Student: What is the target, and where does the binder sit?

Tutor: It is a class I SAM-dependent methyltransferase from Pseudomonadota. The site combines helical surface with neighboring loops. All structures and outcomes here come from computation, not laboratory measurement.

Student: The target sequence is: MGTTAADFWRHNTDLRDITPRGERFPEVGLFDVLRSACQGVVFDFGCGDGRLSPAFDPDRYFGFDINATALKVARVTNPKHRYVTQWLPADTWLAWTVLLHVPDDELPAVLDGANRYSRIVVGEVMGRRWRREGEPPVFNREPEEYEAMFERPVMRMQVPYPRYGCDLTVLVFD

The starting binder, our first baseline, has 65 residues: MRRRREEIDELLEELEAFLEEEGVPEEQEEAFLEAVAEAESEAEGRFILRKIMSRVRARNRRRRQ

This is the structural model for those sequences.
């Protein structure tokens, strides 16, 4: 029994809101990428304050986060969208800038859960060179590490993230 | 309790001024203020406040584009 990925997220959300950058997602085409990659009903794993919720119709979206305070914000800012505290069945499991915060010893349990979904979408800065200690720590992985754990057909995409001088890697598993 | 109340009142005043400046509709304003008012501590209230302000600024930027 170890600390779950959910417990890790609780600690990180108390530090900083990194996602004011969410308001620039449409500027770089992110919402179009998300709508294209995510099919059917979307389960937004680690939704935070609902930064990605506006990309999706409310009736085809569930946001999940262990941080109750973040969900309070999500609900009041996106009152038509639904937010839950338990995993739910859906067509797409989406983790956007989430898995890099999950330590190596907790990751397999999270991915075992995600592997039950018909489609999995992971987006974040990938590559071990991006790892750093501090607050919050990040555990960036090579795309190949995620691909090896799912054993499913995968498509890779790169989304420019010029604000930070890098790309986000998007992996779509079927 | 009384100290938490005074601190929360200050956050509510700050949020109310921000929401008026940003032109947030009354229905949304009431919900935002209630979320901060129900905070269990000044730290939680401030966190909620900062998140709401960030989200409102983001929404208003998108509308202007």
């Amino acid at each position: 029994m170890g600390t779950t990925a959910a417990d890790f997220w609780r600690h990180n959300t108390d530090l900083r809101d990194i996602t004011p950058r969410g308001e620039r997602f449409p500027e770089v085409g992110l919402f179009d990428v998300l709508r294209s990659a995510c099919q059917g009903v979307v389960f937004d794993f680690g939704c935070g304050d609902g930064r990605l919720s506006p990309a999706f119709d409310p009736d085809r979206y569930f946001g999940f986060d262990i941080n109750a305070t973040a969900l309070k914000v999500a609900r009041v800012t996106n009152p038509k969208h639904r937010y839950v505290t338990q995993w739910l069945p859906a067509d797409t499991w989406l983790a956007w800038t989430v898995l890099l915060h999950v330590p190596d010893d907790e990751l397999p349990a999270v991915l075992d859960g995600a592997n039950r979904y018909s489609r999995i979408v992971v987006g974040e800065v990938m590559g071990r060179r991006w790892r750093r200690e501090g607050e919050p720590p990040v555990f960036n992985r090579e795309p190949e590490e995620y691909e090896a754990m799912f054993e499913r057909p995968v498509m890779r995409m790169q989304v420019p993230y010029p604000r930070y001088g890098c790309d986000l890697t998007v992996l779509v598993f079927d | 309790m009384r100290r938490r109340r005074e601190e929360i009142d200050e956050l509510l005043e700050e949020l109310e001024a921000f929401l008026e400046e940003e032109g947030v509709p009354e229905e949304q304003e009431e919900a935002f203020l209630e979320a901060v008012a129900e905070a269990e501590s000044e730290a939680e209230g401030r966190f909620i406040l900062r998140k709401i302000m960030s989200r409102v600024r983001a929404r208003n930027r998108r509308r202007r584009q």

The first trial changes binder Glu44 to Leu, Lys51 to Ile and Arg55 to Lys. Glu44 hydrogen-bonds to target Thr69 and salt-bridges to Lys72, Lys51 touches target Asp49 and Val73, and Arg55 meets target Thr77. Could this boost predicted binding?

Tutor: No, it is predicted to weaken binding. No reliable pose emerges. Leucine cannot make glutamate's polar bonds, but any of the substitutions could be responsible.

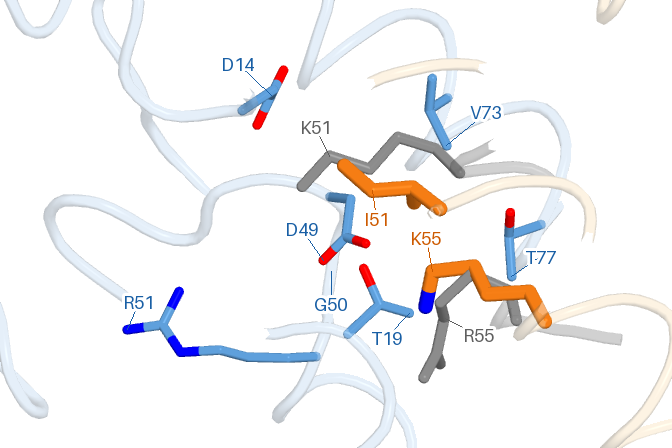
Arg55 to Lys and Lys51 to Ile near target Asp49, Val73 and Thr77, with old side chains gray, new ones orange and target residues blue. In every panel, a dashed line is a polar contact in that particular model; the text follows the consensus of the predictions, so the two can differ.

Student: What is expected from Ile48 to Tyr with Gln65 to Lys? Ile48 rests against target Thr69 and Val73, while Gln65 has no steady partner.

Tutor: Modelled binding is impaired, and the placement is uncertain. The ring may be too bulky there.

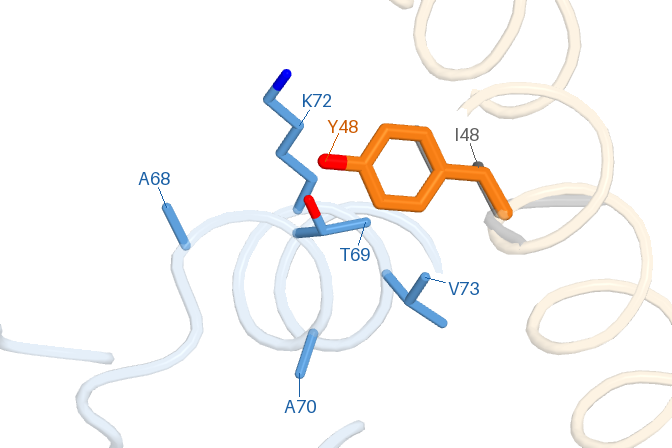
Ile48 to Tyr beside target Thr69 and Val73.

Student: Does Lys51 to Asn with Arg59 to Gln help or harm? Lys51 touches target Asp49 and Val73; Arg59 has no lasting contact.

Tutor: It harms predicted binding, leaving no clear pose. Losing positive charge near target Asp49 might contribute.

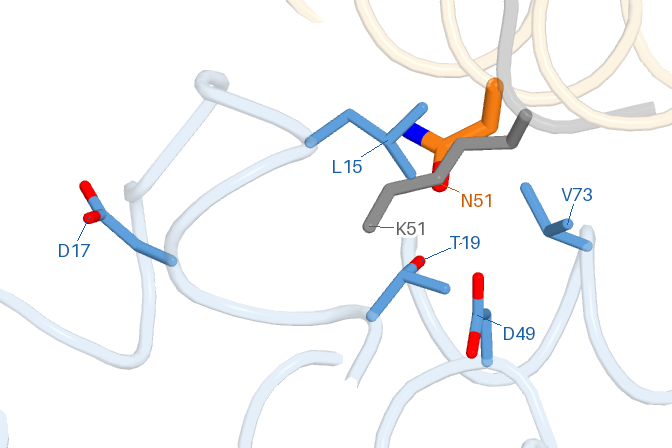
Lys51 to Asn near target Asp49 and Val73.

Student: Suppose we change Phe47, lying against target Thr13, Thr69 and Ala70, to Tyr, and noncontacting Arg61 to Ala.

Tutor: Binding would be expected to improve, and this becomes the baseline. Tyr47 keeps those partners and adds target Leu15 and Val73, while binder Arg55 gains a hydrogen bond to target Thr77. Broader packing may explain it, though Ala61 could contribute without touching the target.

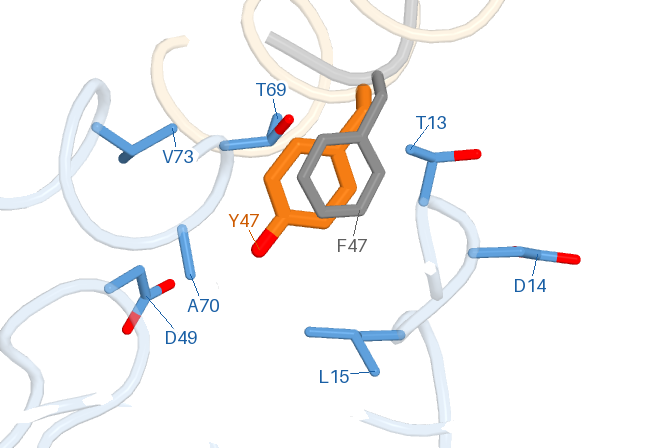
Phe47 to Tyr among target Thr13, Leu15, Thr69, Ala70 and Val73.

Student: Arg59 now grazes target Thr77. Is Arg59 to Asn predicted to bind more strongly?

Tutor: No, it appears comparable, so Arg59 stays. Asn59 makes no steady contact, suggesting that the light touch matters little.

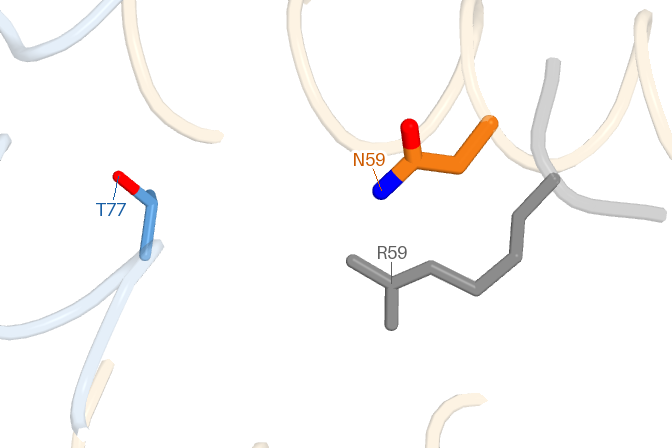
Arg59 to Asn near target Thr77.

Student: Next come Tyr47 to Met, Arg55 to Glu and Arg59 to Thr. Tyr47 covers the patch around target Leu15, Arg55 bonds to target Asp49 and Thr77, and Arg59 skims the latter. Does the variant match, exceed or fall short of the baseline?

Tutor: It is predicted to fall far short, with no dependable pose. Plausibly Glu55 repels target Asp49 and methionine covers less than the ring.

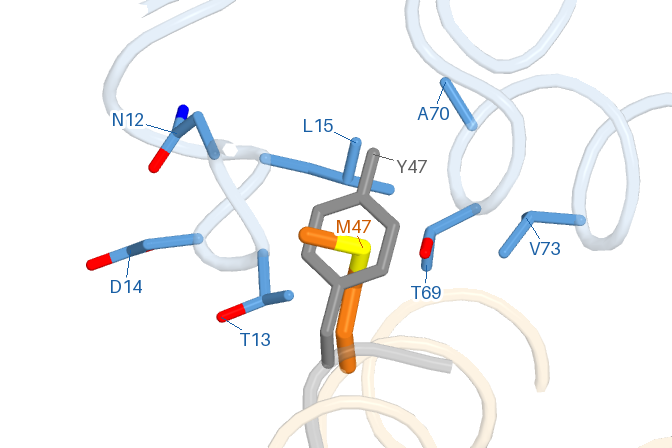
Tyr47 to Met near target Thr13, Leu15 and Ala70.

Student: Could Glu44 to Gln, Tyr47 to Leu and Ile48 to Gln boost predicted binding? All three original residues touch target Thr69, and Glu44 pairs with target Lys72.

Tutor: No, they are expected to reduce it sharply, and the pose is unresolved. A charge, a ring and a hydrophobic side chain disappear together, so the blame cannot be divided.

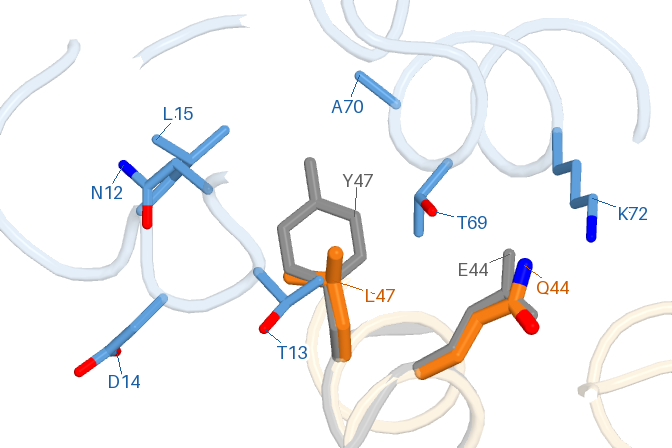
Tyr47 to Leu and Glu44 to Gln near target Thr69, Ala70 and Lys72.

Student: What is expected from Glu44 to Tyr alone, at that contact with target Thr69 and Lys72?

Tutor: Computed binding is much impaired, with no trustworthy placement. This isolates position 44 and suggests that its carboxylate, able to accept a hydrogen bond and pair with lysine, is important.

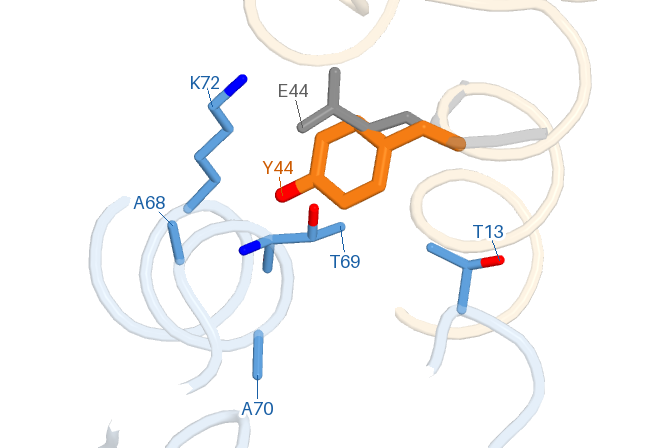
Glu44 to Tyr beside target Thr69 and Lys72.

Student: Lys51 currently salt-bridges to target Asp49 and touches Val73. Does Lys51 to Ser help or harm?

Tutor: It helps greatly in the prediction and becomes the baseline. Ser51 hydrogen-bonds to target Asp49 and still touches Val73. Binder Arg55 loses hydrogen bonds but reaches target Arg51, and binder Arg62 settles against target Phe31 and Pro54. A small hydroxyl side chain may let the helix seat better than lysine, isoleucine or asparagine does, so positive charge seems unnecessary here.

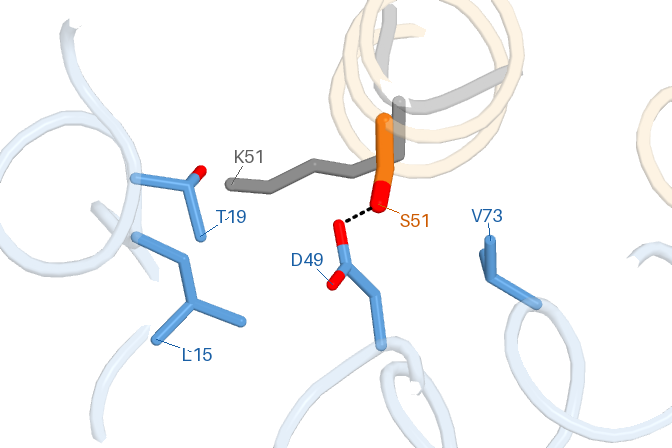
Lys51 to Ser near target Asp49 and Val73.

Student: Suppose Glu13, which sits in the binder's first helix with no target partner, becomes Ala.

Tutor: Little change is predicted, and the baseline stays. Ala13 also lies away from the interface, although binder Ala58 gains contact with target Phe25.

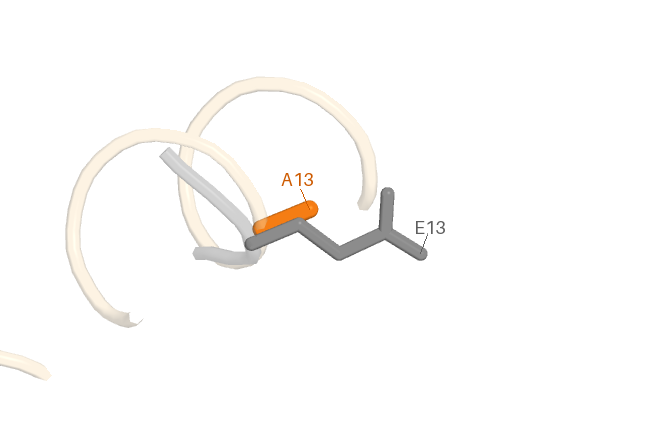
Glu13 to Ala, with no target residue close enough to draw.

Student: Arg62 lies against target Pro26, Phe31 and Pro54. Is Arg62 to Lys predicted to bind more strongly?

Tutor: No, it is predicted to bind far more weakly. Lys62 only brushes target Pro26, and binder Ser51 loses its hydrogen bond. Charge is preserved, so arginine's broad, flat end probably matters for packing against these rings.

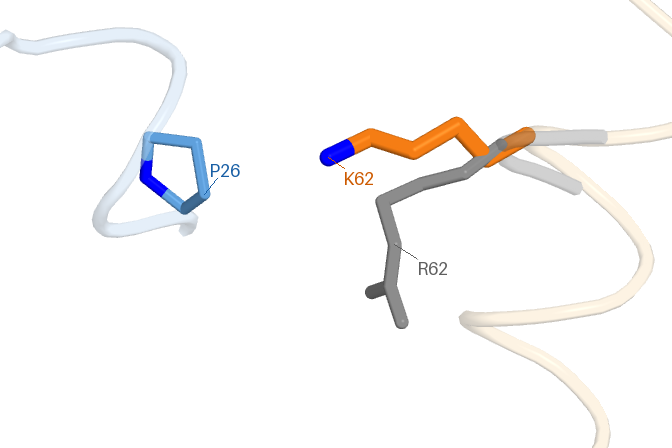
Arg62 to Lys near target Pro26.

Student: How do Arg57 to Tyr and Gln65 to Tyr compare with the baseline? Arg57 touches target Glu23, and Gln65 grazes target Glu27.

Tutor: Predicted binding is retained, and neither is kept. Tyr57 meets target Arg21 and Gly22 while Tyr65 finds no steady partner, apparently an even trade.

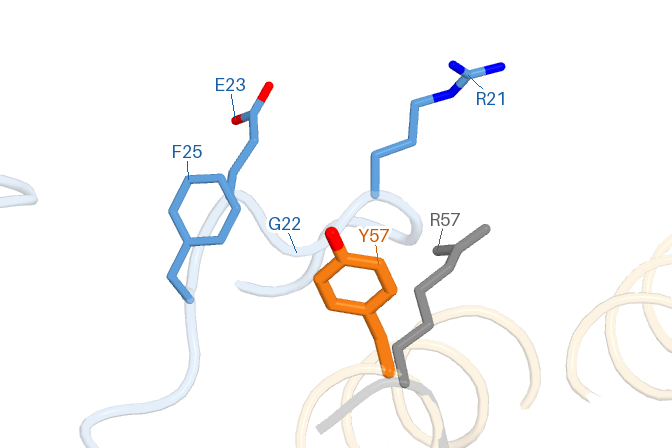
Arg57 to Tyr near target Arg21, Gly22 and Glu23.

Student: Could Tyr47 to Val, Ile52 to Gln and Arg55 to His boost modelled binding? Tyr47 covers target Leu15, Thr69 and Ala70, Ile52 skims target Val73, Val76 and Thr77, and Arg55 salt-bridges to target Asp49.

Tutor: No, they are predicted to reduce it greatly, leaving the placement unclear. Valine is small, glutamine polar and histidine mostly uncharged, so each could weaken a different contact.

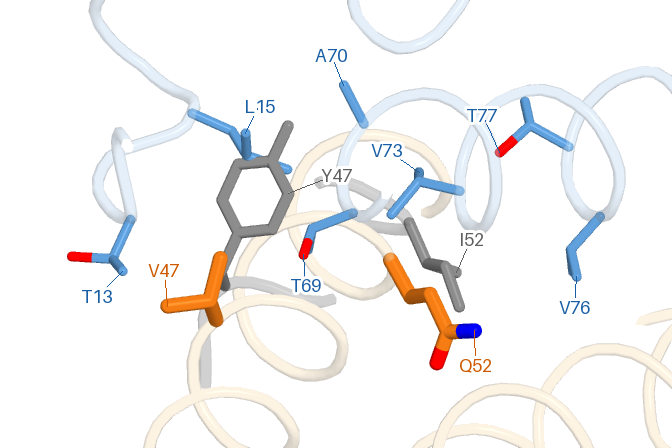
Tyr47 to Val and Ile52 to Gln near target Leu15, Ala70, Val73 and Val76.

Student: What is expected from Glu44 to Arg, Ser51 to Ile and Arg55 to Lys? Glu44 pairs with target Lys72, and the other two bond to target Asp49.

Tutor: Predicted binding is severely impaired, without a credible pose. Arg44 may repel target Lys72, and isoleucine lacks serine's hydroxyl.

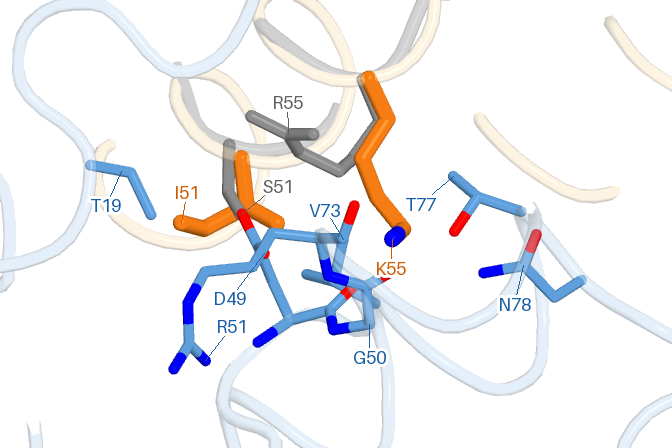
Arg55 to Lys and Ser51 to Ile near target Asp49, Val73 and Thr77.

Student: Does Arg50 to Trp with Gln65 to Trp help or harm? Arg50 has no steady contact, and Gln65 brushes target Glu27.

Tutor: It harms modelled binding. Trp50 reaches target Leu15 and Arg21, and Trp65 meets target Arg24. These added contacts do not explain the decline.

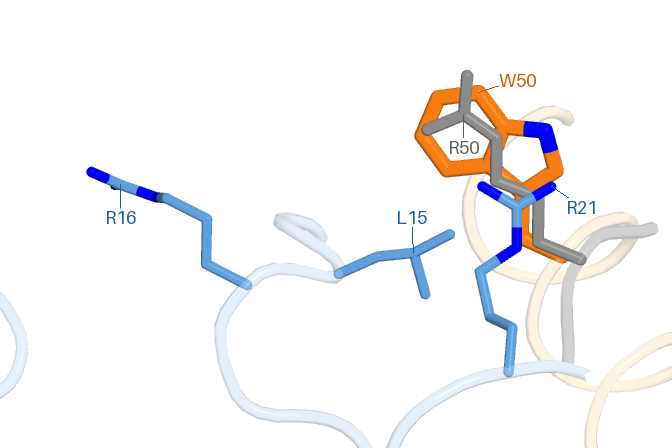
Arg50 to Trp near target Leu15, Arg16 and Arg21.

Student: Suppose we combine Met1 to Ser, Tyr47 to Phe and Arg62 to Tyr. Met1 is free, Tyr47 touches target Leu15, Thr69 and Ala70, and Arg62 touches target Pro26, Phe31 and Pro54.

Tutor: Little change is expected, so the baseline stands. Phe47 keeps those partners and adds target Thr13, while Tyr62 holds target Pro26 and Phe31. This suggests that the hydroxyl at 47 is dispensable and that a large ring can serve at 62.

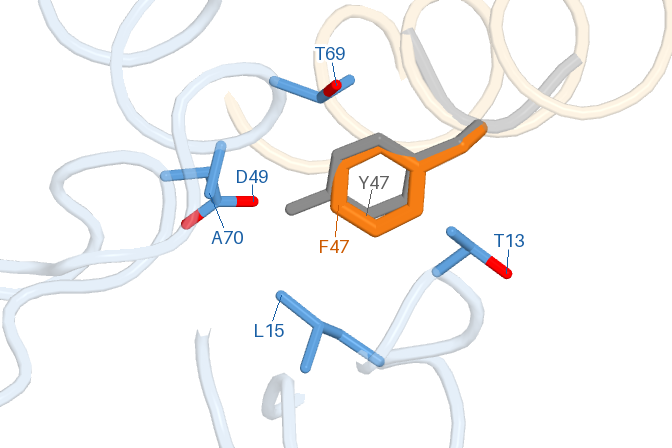
Tyr47 to Phe among target Thr13, Leu15, Thr69 and Ala70.

Student: Is a variant with Asp9 to Arg, Phe32 to Met and Ser54 to Lys predicted to bind more strongly? Asp9 has no partner, Phe32 rests on target Val76 and Thr77, and Ser54 grazes target Glu23.

Tutor: Yes, that is the prediction, and it becomes the baseline. Met32 keeps both contacts, binder Ala31 gains target Val76, Lys54 brushes target Ile18 and Thr19, and Arg9 stays clear. Flexible methionine may let the second helix nestle closer, but no substitution can be credited alone.

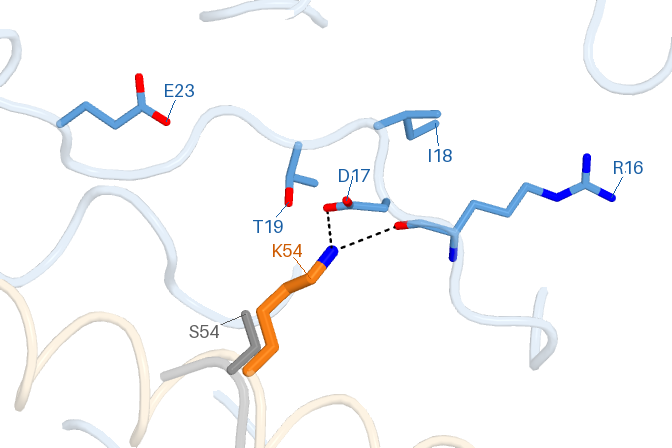
Ser54 to Lys near target Ile18, Thr19 and Glu23.

Student: How do Lys54 to Ala, Arg59 to Met and Arg62 to His compare with the baseline? Lys54 skims target Ile18 and Thr19, Arg59 skims target Thr77, and Arg62 rests on target Phe31 and Pro54.

Tutor: They are predicted to fall far short. Ala54 loses contact, Met59 meets target Thr77, and His62 trades target Pro54 for Pro26. The binder shifts, and its Arg55 loses the salt bridge to target Asp49, which may outweigh new hydrogen bonds from binder Gln28.

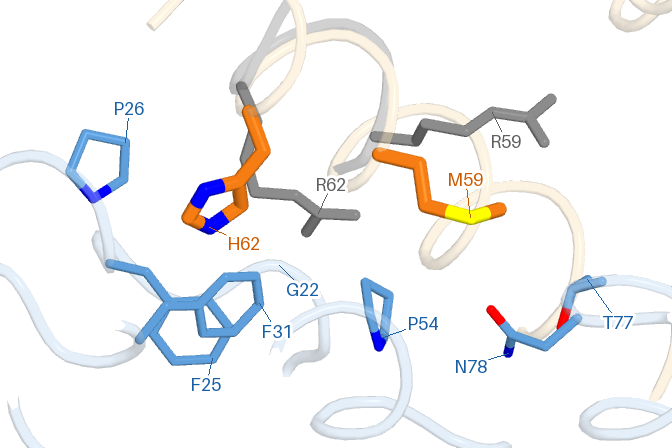
Arg62 to His and Arg59 to Met near target Pro26, Phe31, Pro54 and Thr77.

Student: Which design comes out best overall?

Tutor: The one carrying Asp9 to Arg, Phe32 to Met, Phe47 to Tyr, Lys51 to Ser, Ser54 to Lys and Arg61 to Ala. Its modelled interface is confident, and it is predicted to bind far better than the start.

Its sequence is: MRRRREEIRELLEELEAFLEEEGVPEEQEEAMLEAVAEAESEAEGRYILRSIMKRVRARNARRRQ

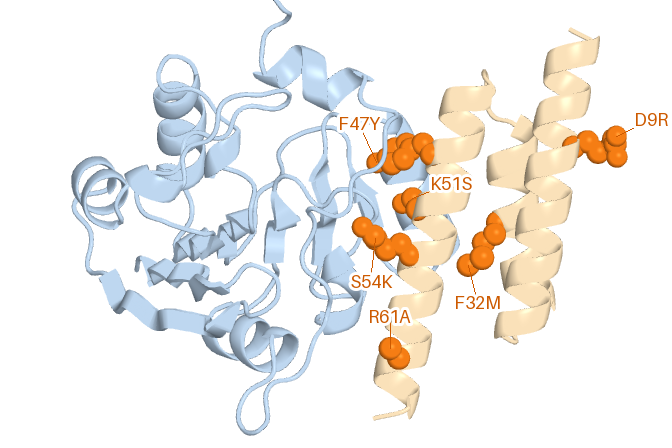
The final complex, with the target pale blue, the binder pale orange and side chains differing from the start as orange spheres.

Student: So what does this target want from a binder?

Tutor: The predictions favor a third helix offering glutamate at 44 for target Thr69 and Lys72, an aromatic ring at 47 near target Leu15 and Ala70, and small, polar serine at 51 with arginine at 55 for target Asp49. Position 62 suits a large, flat side chain, arginine or perhaps tyrosine, against target Phe31. Hydrophobic residues at 31, 32, 48 and 52 cover target Val73 and Val76.

The predictions disfavor tyrosine at 44 and lysine at 51 or 62. Less certainly, since these substitutions come in groups, they argue against nonaromatic residues at 47, glutamine at 48 or 52, replacing Arg55, and paired tryptophans at 50 and 65.